Antibody Fv against HypA: what each interface side chain does

The patch of HypA (hydrogenase maturation factor, from the PVC group) covered by this antibody is mostly beta strand, with one helix along an edge and a loop at the far side. It is a mixed surface: a few greasy side chains sit among many charged ones, with acids and arginines close together. A binder here has to bury the greasy spots and also match charges residue by residue. The heavy chain covers the helix and the central strands, and the light chain covers the neighbouring strands and the loop. Every effect on binding described here comes from a structure prediction model, not from a laboratory test.

Target, HypA: MHEASIMQNVFDLACDRMRAESATRIVRVRLRVGALAGVVPEALAFAFEAMRAGTPAALAEIEFERVPARLVCRACQREFEPDGFPDACPCCGSWNVDVRHGHELDLVLVEFARED
Starting Fv, heavy then light chain: VH: EVQLQESGPSLVKPSQTLSLTCSVTGDSISLAYWSWIRKFPGNKLEYMGYINVAGITYYHPSLKSRISITRDTSKNQYYLQLNSVTTEDTATYYCARSGLEYWGQGTSVTVSS VL: DIVLTQSPATLSVTPGDSVSLSCRASQSVGDALHWYQQKSHESPRLLIKYVSTLLSGIPSRFSGSGSGTDFTLSINSVETEDFGMYFCQQNYELPRTFGGGTKLEIK

Co-folded model of the target and the binder:
């Protein structure tokens, strides 16, 4: 359900870009997915496969870029990669941390083709 | 930069199973589509199939009863298995990334008794 | 399956000549037609995607044209490094198919 909503937005954006380029088919889509985005590439790929039929992306391939999690400790300003989430600063033990990277969910590439 | 390398036996007897490995560096195999292609003597190329991000496979209809494409994401490798081979399966086998812009070097396989 | 027919099977030329290689599809493939070069003992190399888009690093003497069922790869002023096999490939439908190839050889 969450994956289906994300993917519907991806199809809508990809189709908008396709029309802006006067193309008729979507052939490749690339998403950037953070480790903390709450979805994983496999789940998004299953949703893509289930939803692409009857769309301009019916034969399109989906691929992914992963973005590892990066946190910043508010107490000591150290940047670190967590072992799990949530996680404490390995330097000072504080739980007061901000997410620098890991929430990404971006459409970074759409490749098009024409029928004629 | 994405690099692919095929490995496996160069000689297989008829009726046996051909097993090949594609080792990938420079990209995660769990994030894209990965293909097998073969080139016969006489320069005929045949697209054999792929495995996608979800682990779902596509196989050429003429091979569907004999072919299996699998992967091991922890080793960043994917595999071709072709059962019940005959001399007509003698070819150079290539692994390739989707879009067929990145290919392995190819591995020559002879099926002979 | 979509059949791609390439002609001629062999093309013998002198460096500096300009040549055209033909690929004809058994049905329309739109612009989902790609061209590969394969030299002896090497893997296929993608030259042109979607009829006319050269990949990065491909010399500008290569160009592609056509639509639907008839496609052409042109090489303006062939260089010695261009000799080898050339294949067209359609990505319009599965199974993806290749043409039988044109061998470009020195006269």
């Amino acid at each position: 359900m969450h994956e289906a909503s994300i993917m519907q937005n991806v199809f809508d954006l990809a189709c908008d870009r396709m029309r802006a380029e006067s193309a008729t088919r979507i052939v490749r889509v690339r998403l950037r997915v953070g480790a903390l985005a709450g979805v994983v590439p496999e789940a998004l790929a299953f949703a893509f496969e289930a939803m692409r039929a009857g769309t301009p992306a019916a034969l399109a391939e989906i691929e992914f870029e992963r973005v590892p999690a990066r946190l910043v400790c508010r107490a000591c300003q150290r940047e670190f990669e967590p072992d799990g989430f949530p996680d404490a600063c390995p330097c000072c033990g504080s739980w007061n941390v901000d997410v620098r990277h890991g929430h990404e969910l971006d459409l970074v590439l759409v490749e098009f083709a024409r029928e004629d | 930069e994405v690099q692919l390398q095929e490995s496996g036996p160069s000689l297989v007897k008829p009726s046996q199973t051909l097993s090949l490995t594609c080792s990938v560096t420079g990209d995660s195999i769990s994030l894209a589509y990965w293909s097998w292609i073969r080139k016969f003597p006489g320069n005929k190329l045949e697209y054999m199939g792929y495995i996608n991000v979800a682990g779902i496979t596509y196989y050429h209809p003429s091979l569907k009863s004999r072919i299996s494409i699998t992967r091991d994401t922890s080793k960043n490798q994917y595999y071709l298995q072709l059962n019940s081979v005959t001399t007509e399966d003698t070819a150079t086998y290539y692994c390739a990334r989707s879009g067929l812009e990145y290919w392995g070097q190819g591995t020559s396989v002879t099926v002979s008794s | 399956d979509i059949v791609l027919t390439q002609s001629p099977a062999t093309l013998s030329v002198t460096p500096g000549d300009s040549v055209s290689l033909s690929c004809r599809a058994s049905q329309s493939v739109g612009d989902a037609l790609h061209w590969y070069q394969q030299k002896s003992h090497e893997s296929p190399r993608l030259l042109i995607k979607y009829v006319s888009t050269l990949l990065s690093g491909i010399p500008s003497r290569f160009s592609g044209s056509g639509s639907g069922t008839d496609f052409t790869l042109s090489i303006n002023s062939v260089e010695t490094e261009d000799f080898g096999m050339y294949f067209c490939q359609q990505n319009y439908e599965l199974p993806r198919t290749f043409g039988g190839g044109t061998k470009l050889e020195i006269k």

Numbering simply runs along each chain as shown, so it isn't a standard antibody scheme. On the target, P41, A45, F46 and E49 belong to the helix, R25 to R30, E61 to R66 and E111 to A113 to strands, and R114 to D116 to the loop. Each mutant below is made from the best design so far, which at first is the starting Fv.

1. The first mutant is heavy S98E, in CDR-H3. S98 is small and polar, and it hydrogen-bonds to the target's E61. With heavy S98E, predicted binding weakens by a large margin, and the starting Fv remains the best design so far. The model gives no trustworthy placement for E98, so its contacts can't be read. A likely reason is charge: the substitution brings a negative side chain to a spot where the target already presents the acid E61.

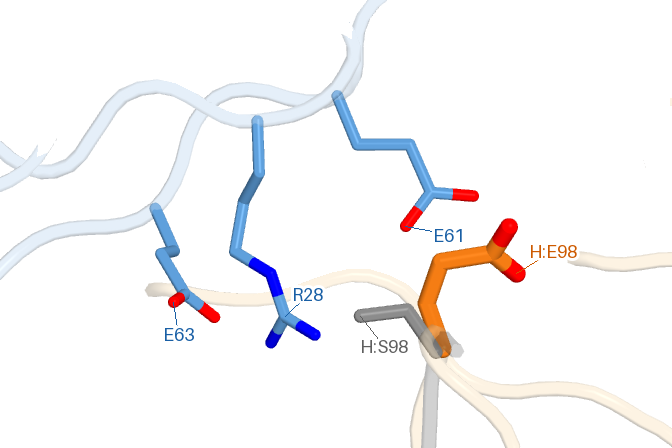
Close-up of heavy S98E laid onto the earlier design's pose, with the old side chain in gray, the new one in orange and target residues R28, E61 and E63 in blue. Throughout, dashed lines are the polar contacts of just the one model drawn; a bond that most other predictions lack is treated as absent in the text.

2. Next is heavy V53M, in CDR-H2. V53 is a compact hydrophobic residue lying against P41 and A45 on the target's helix and F64 on a strand. Predicted binding to HypA is what is examined for the heavy V53M variant, and the result is a large loss relative to the best design so far, which is unchanged. M53 has no reliable modelled position either. Methionine is still hydrophobic, so greasiness alone doesn't account for the drop; its longer side chain may simply not suit the space valine fills.

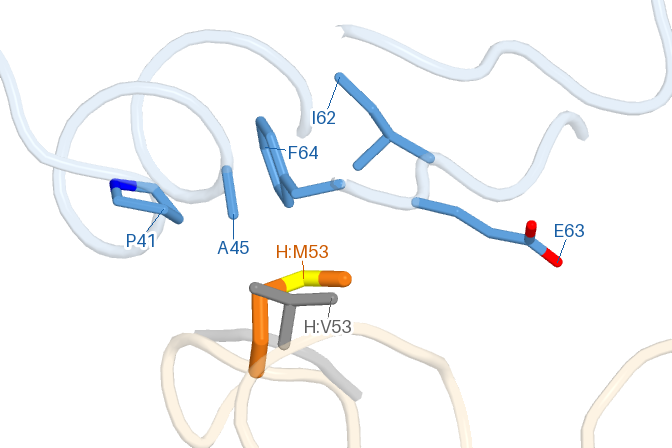
Close-up of heavy V53M with target residues P41, A45, I62, E63 and F64.

3. This mutant carries light Y92G, in CDR-L3. Y92 makes a hydrogen bond to the target's R25 through its own backbone, while its side chain packs against R25 and E115 and hydrogen-bonds to E115. For this binder, light Y92G is predicted to be roughly binding-neutral, so the starting Fv is still the one to beat. G92 keeps the backbone hydrogen bond but has no side chain to make the other contacts. Light L94 now rests on the target's L59, which may make up for part of the loss.

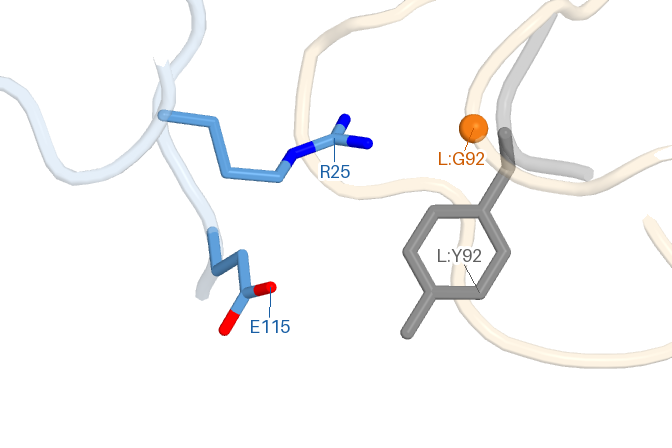
Close-up of light Y92G with target residues R25 and E115.

4. Light A32L, in CDR-L1, is the next substitution. A32 has no steady contact with the target. The short version for light A32L: likely much better binding, by the model's reckoning, and this mutant becomes the best design so far. L32 reaches R25, V27 and A113 on the target's strands, while light Y92 gives up its hydrogen bond to E115. The likely reason is that a larger hydrophobic side chain buries surface that alanine is too short to reach.

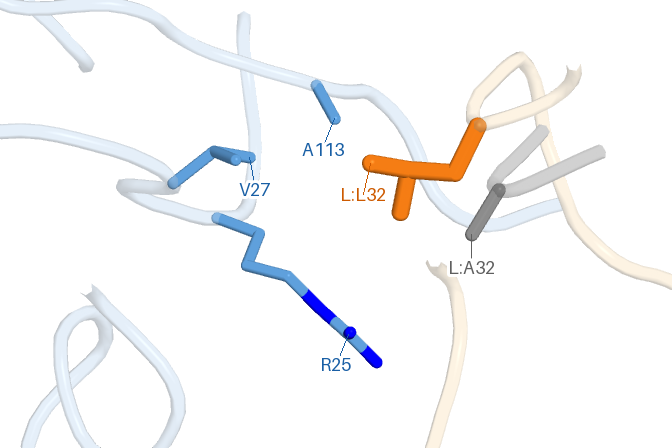
Close-up of light A32L with target residues R25, V27 and A113.

5. Light G30L is two positions away in the same loop, now with L32 in place. G30 lies near the target's R114, E115 and D116 but makes very little contact. With light G30L, predicted binding holds about steady, and the L32 design is kept. L30 packs on A113 and E115, and light S67 picks up contact with D116, including a hydrogen bond. Against that, L32 no longer packs on R25, light K49 loses its salt bridge with E111, and Y92 stops packing on E115. The gains and losses plausibly offset each other.

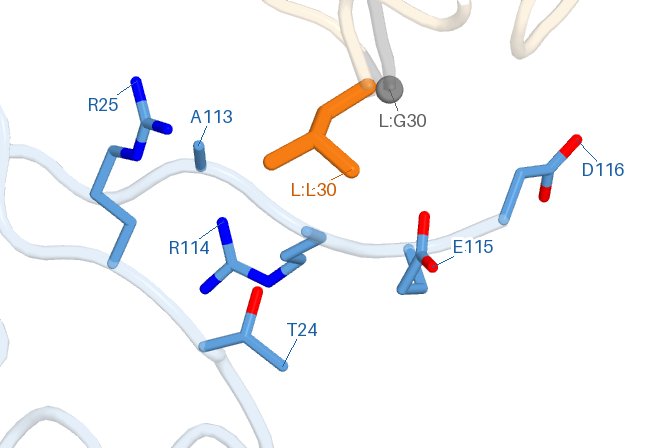
Close-up of light G30L with target residues T24, R25, A113, R114, E115 and D116.

6. Light D31N, also in CDR-L1, changes an acid to its neutral amide. D31 packs on the target's A113 and R114, pairs backbone to backbone with R114, and hydrogen-bonds to R114's backbone through its side chain. Predicted binding is what is examined for the light D31N variant, and the result is a gain over the best design so far, which now carries both A32L and D31N. N31 shows exactly the contacts D31 had. The substitution removes a negative charge and keeps a polar side chain, but the contacts don't show why that should help.

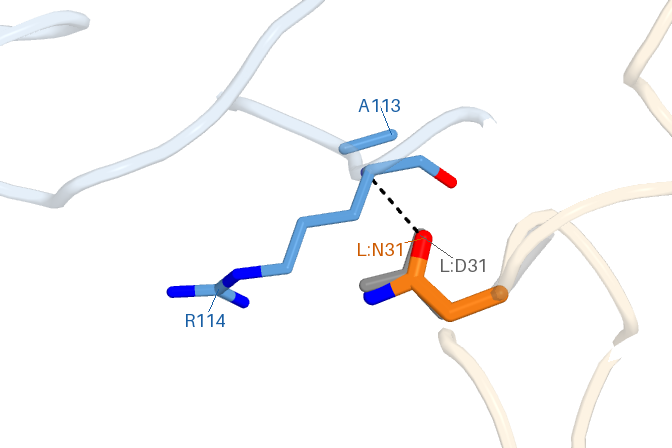
Close-up of light D31N with target residues A113 and R114.

7. Light L32F returns to position 32. In the current best design, L32 packs on the target's R25 and A113. For this binder, light L32F is predicted to hinder binding severely, so L32 stays. F32 actually touches more, packing on R25, V27 and A113, and light Y50 gains packing on V27. However, Y50 loses its hydrogen bond to E111. The bulkier aromatic ring may fit at the expense of its surroundings, and the longer contact list clearly isn't a guide to the ranking here.

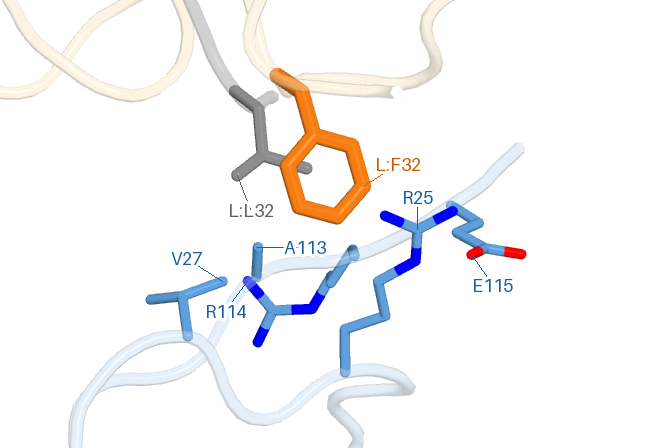
Close-up of light L32F with target residues R25, V27, A113, R114 and E115.

8. Light L32A tests the small side chain at the same position, this time with N31 beside it. What is at stake is again L32's packing on R25 and A113. The short version for light L32A: likely worse binding according to the model, and the best design so far keeps its leucine. A32 has no steady contact with the target, although light Y92 regains a hydrogen bond to E115. The probable reason is lost hydrophobic contact, which that hydrogen bond doesn't seem to repay.

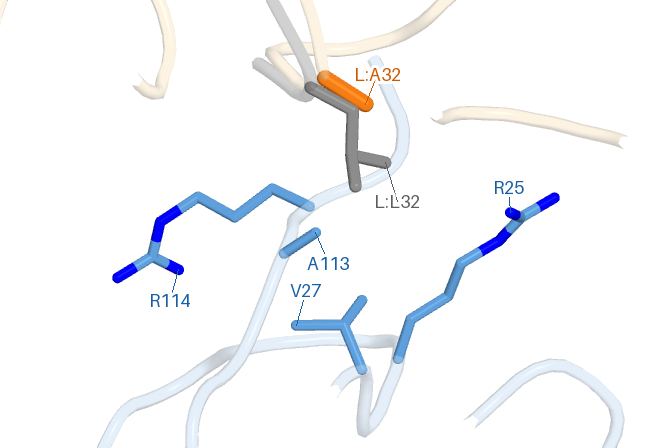
Close-up of light L32A with target residues R25, V27, A113 and R114.

9. Heavy Y33F, in CDR-H1, removes a single hydroxyl group. Y33 hydrogen-bonds to E49 on the target's helix and packs on E61 and I62. With heavy Y33F, predicted binding weakens greatly, and the best design so far is unchanged. F33 still packs on E61 but loses I62 and the bond to E49. Heavy S98 also loses its hydrogen bond to E61, and light Y50 its packing on A113. Phenylalanine can't hydrogen-bond through its side chain, which probably matters beside so many acids.

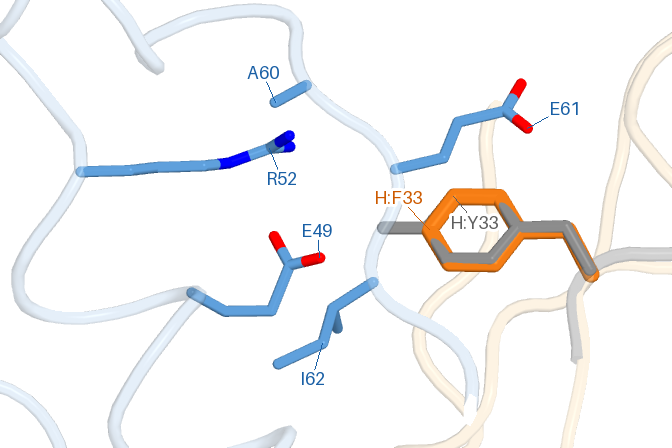
Close-up of heavy Y33F with target residues E49, R52, A60, E61 and I62.

10. Heavy S98N goes back to the CDR-H3 position of the first mutant, where S98 hydrogen-bonds to the target's E61. Predicted binding is what is examined for the heavy S98N variant, and the result is approximate parity with the best design so far, which keeps its serine. N98 makes the same hydrogen bond, and heavy R97 is no longer listed close to the like-charged R28. Asparagine is larger than serine but neutral, so this fits the idea that E98 suffers from its charge.

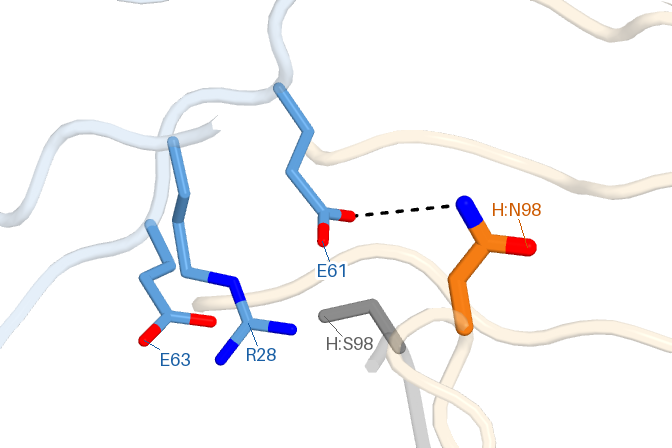
Close-up of heavy S98N with target residues R28, E61 and E63.

11. Light Y92A revisits CDR-L3, now with L32 and N31 present. Y92 has its backbone hydrogen bond to the target's R25 and packs on R25 and E115. For this binder, light Y92A is predicted to hinder binding badly, and the best design so far stands. A92 keeps only the backbone hydrogen bond. L32 and light Y50 both gain packing on V27, while Y50 loses A113. Lost side-chain packing may contribute, but glycine lost it too at little predicted cost in the starting Fv. The contacts don't settle whether the background or the residue makes the difference.

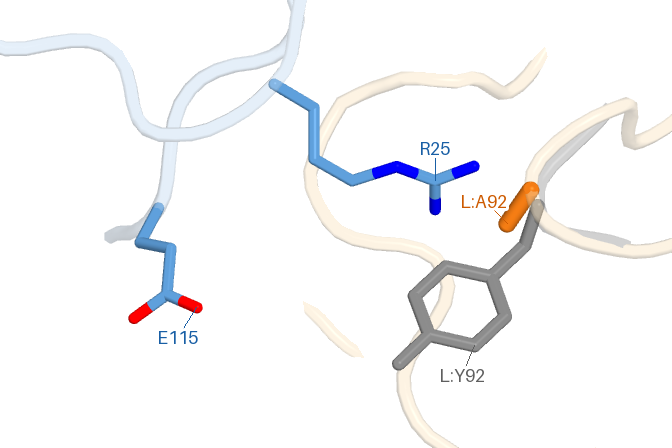
Close-up of light Y92A with target residues R25 and E115.

12. Light L32Y puts a polar aromatic residue where L32 packs on the target's R25 and A113. The short version for light L32Y: likely far worse binding, as modelled, so leucine is retained. No dependable pose is available for Y32, so there are no new contacts to discuss. Its bulk is a reasonable suspect, since F32 is also predicted to do badly.

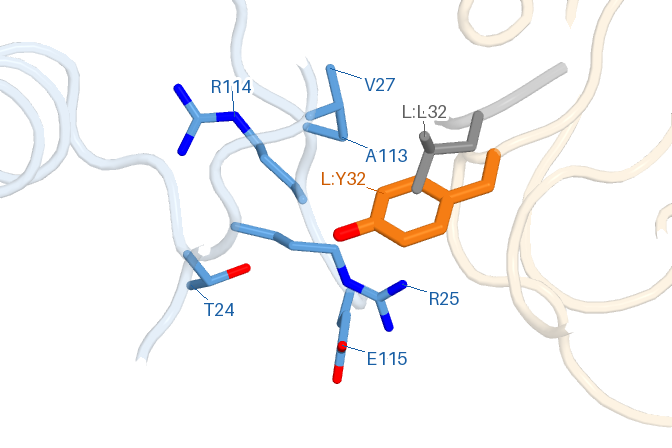
Close-up of light L32Y with target residues T24, R25, V27, A113, R114 and E115.

13. Heavy L31H is in CDR-H1. L31 packs on the target's P41, F64 and R66 and also pairs backbone to backbone with F64. With heavy L31H, predicted binding weakens by a wide margin, and the best design so far doesn't change. The model can't place H31 with confidence. Histidine is more polar than leucine, so it is probably a poorer partner for P41 and F64.

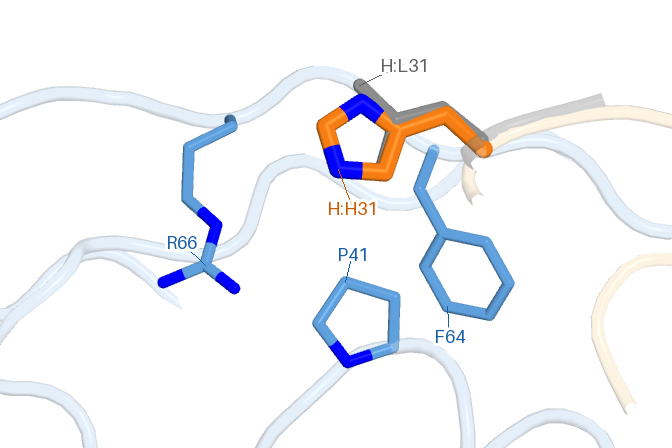
Close-up of heavy L31H with target residues P41, F64 and R66.

14. Heavy G99E adds an acid in CDR-H3, right next to S98. G99 sits near the target's R28 and E61 with hardly any contact. Predicted binding is what is examined for the heavy G99E variant, and the result is a gain over the best design so far, so E99 joins L32 and N31. E99 packs on R28. Around it, heavy Y33 swaps its hydrogen bond to E49 for packing on R28 and E63, heavy Y50 gains a hydrogen bond to E61, S98 loses its own to E61, and V53 leaves P41. Opposite charges on E99 and R28 are the likely attraction.

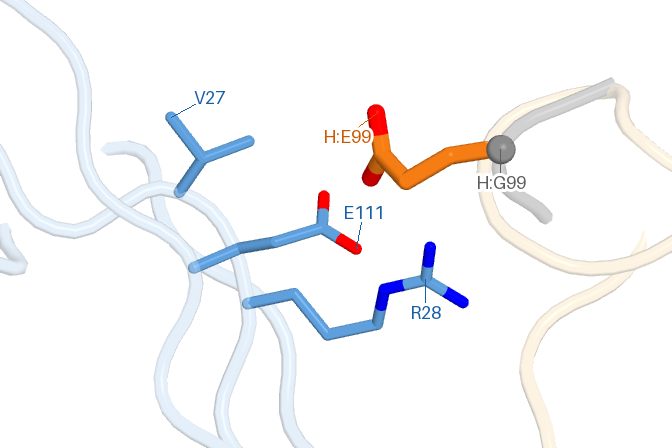
Close-up of heavy G99E with target residues V27, R28 and E111.

15. Light N31Y replaces the amide in CDR-L1 with a large aromatic. N31 packs on the target's A113 and R114, pairs backbone to backbone with R114, and hydrogen-bonds to R114's backbone through its side chain. For this binder, light N31Y is predicted to be more or less binding-neutral, so N31 is kept. Y31 retains the backbone pairing and the packing on R114, but loses A113 and the side-chain hydrogen bond. Its larger surface against R114 may compensate.

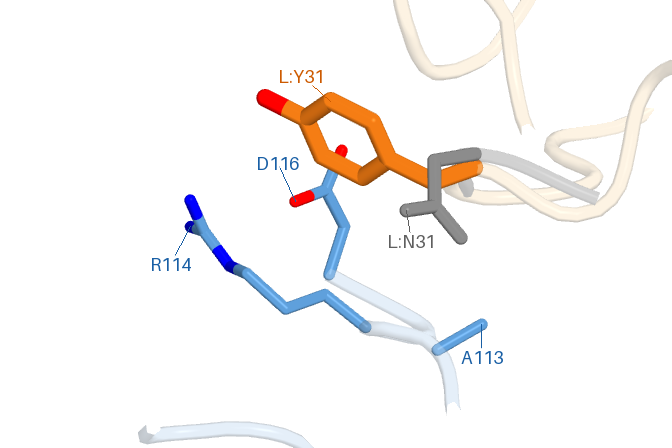
Close-up of light N31Y with target residues A113, R114 and D116.

The overall best design is therefore the starting Fv with light A32L, light D31N and heavy G99E, and its predicted binding is far better than the start's.

Final Fv, heavy then light chain: VH: EVQLQESGPSLVKPSQTLSLTCSVTGDSISLAYWSWIRKFPGNKLEYMGYINVAGITYYHPSLKSRISITRDTSKNQYYLQLNSVTTEDTATYYCARSELEYWGQGTSVTVSS VL: DIVLTQSPATLSVTPGDSVSLSCRASQSVGNLLHWYQQKSHESPRLLIKYVSTLLSGIPSRFSGSGSGTDFTLSINSVETEDFGMYFCQQNYELPRTFGGGTKLEIK

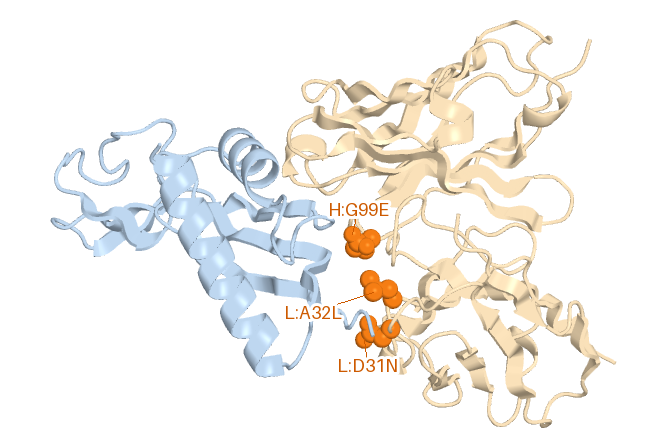
The whole final complex, with the target in pale blue, the binder in pale orange and the side chains that differ from the start as orange spheres.

So what does this face of HypA want from a binder? Next to P41, A45 and F64, the predictions favor hydrophobic side chains of the right size: leucine at heavy 31 and valine at heavy 53, though only one alternative was tried at each. Against R25 and A113, light 32 favors leucine; alanine is too small, and both aromatics do much worse. Heavy 33 should stay tyrosine, since losing its hydroxyl is predicted to be costly.

Charge has to be placed residue by residue. Heavy 98, facing E61, accepts serine or asparagine but not glutamate, while one position along, glutamate near R28 is favored. In the final model, heavy R97 with E63, heavy E101 with R28 and light K49 with E111 also pair opposite charges, and none of these was varied, so they are sensible to leave alone.

The light-chain loop is more forgiving. Light 31 prefers asparagine to aspartate and takes tyrosine about equally well, and light 30 tolerates leucine without gaining from it. Light Y92 is best kept, with some doubt, because glycine and alanine were tried in different backgrounds and came out differently. Above all, avoid acids facing E61, extra bulk at light 32, and judging a substitution by how many contacts it adds.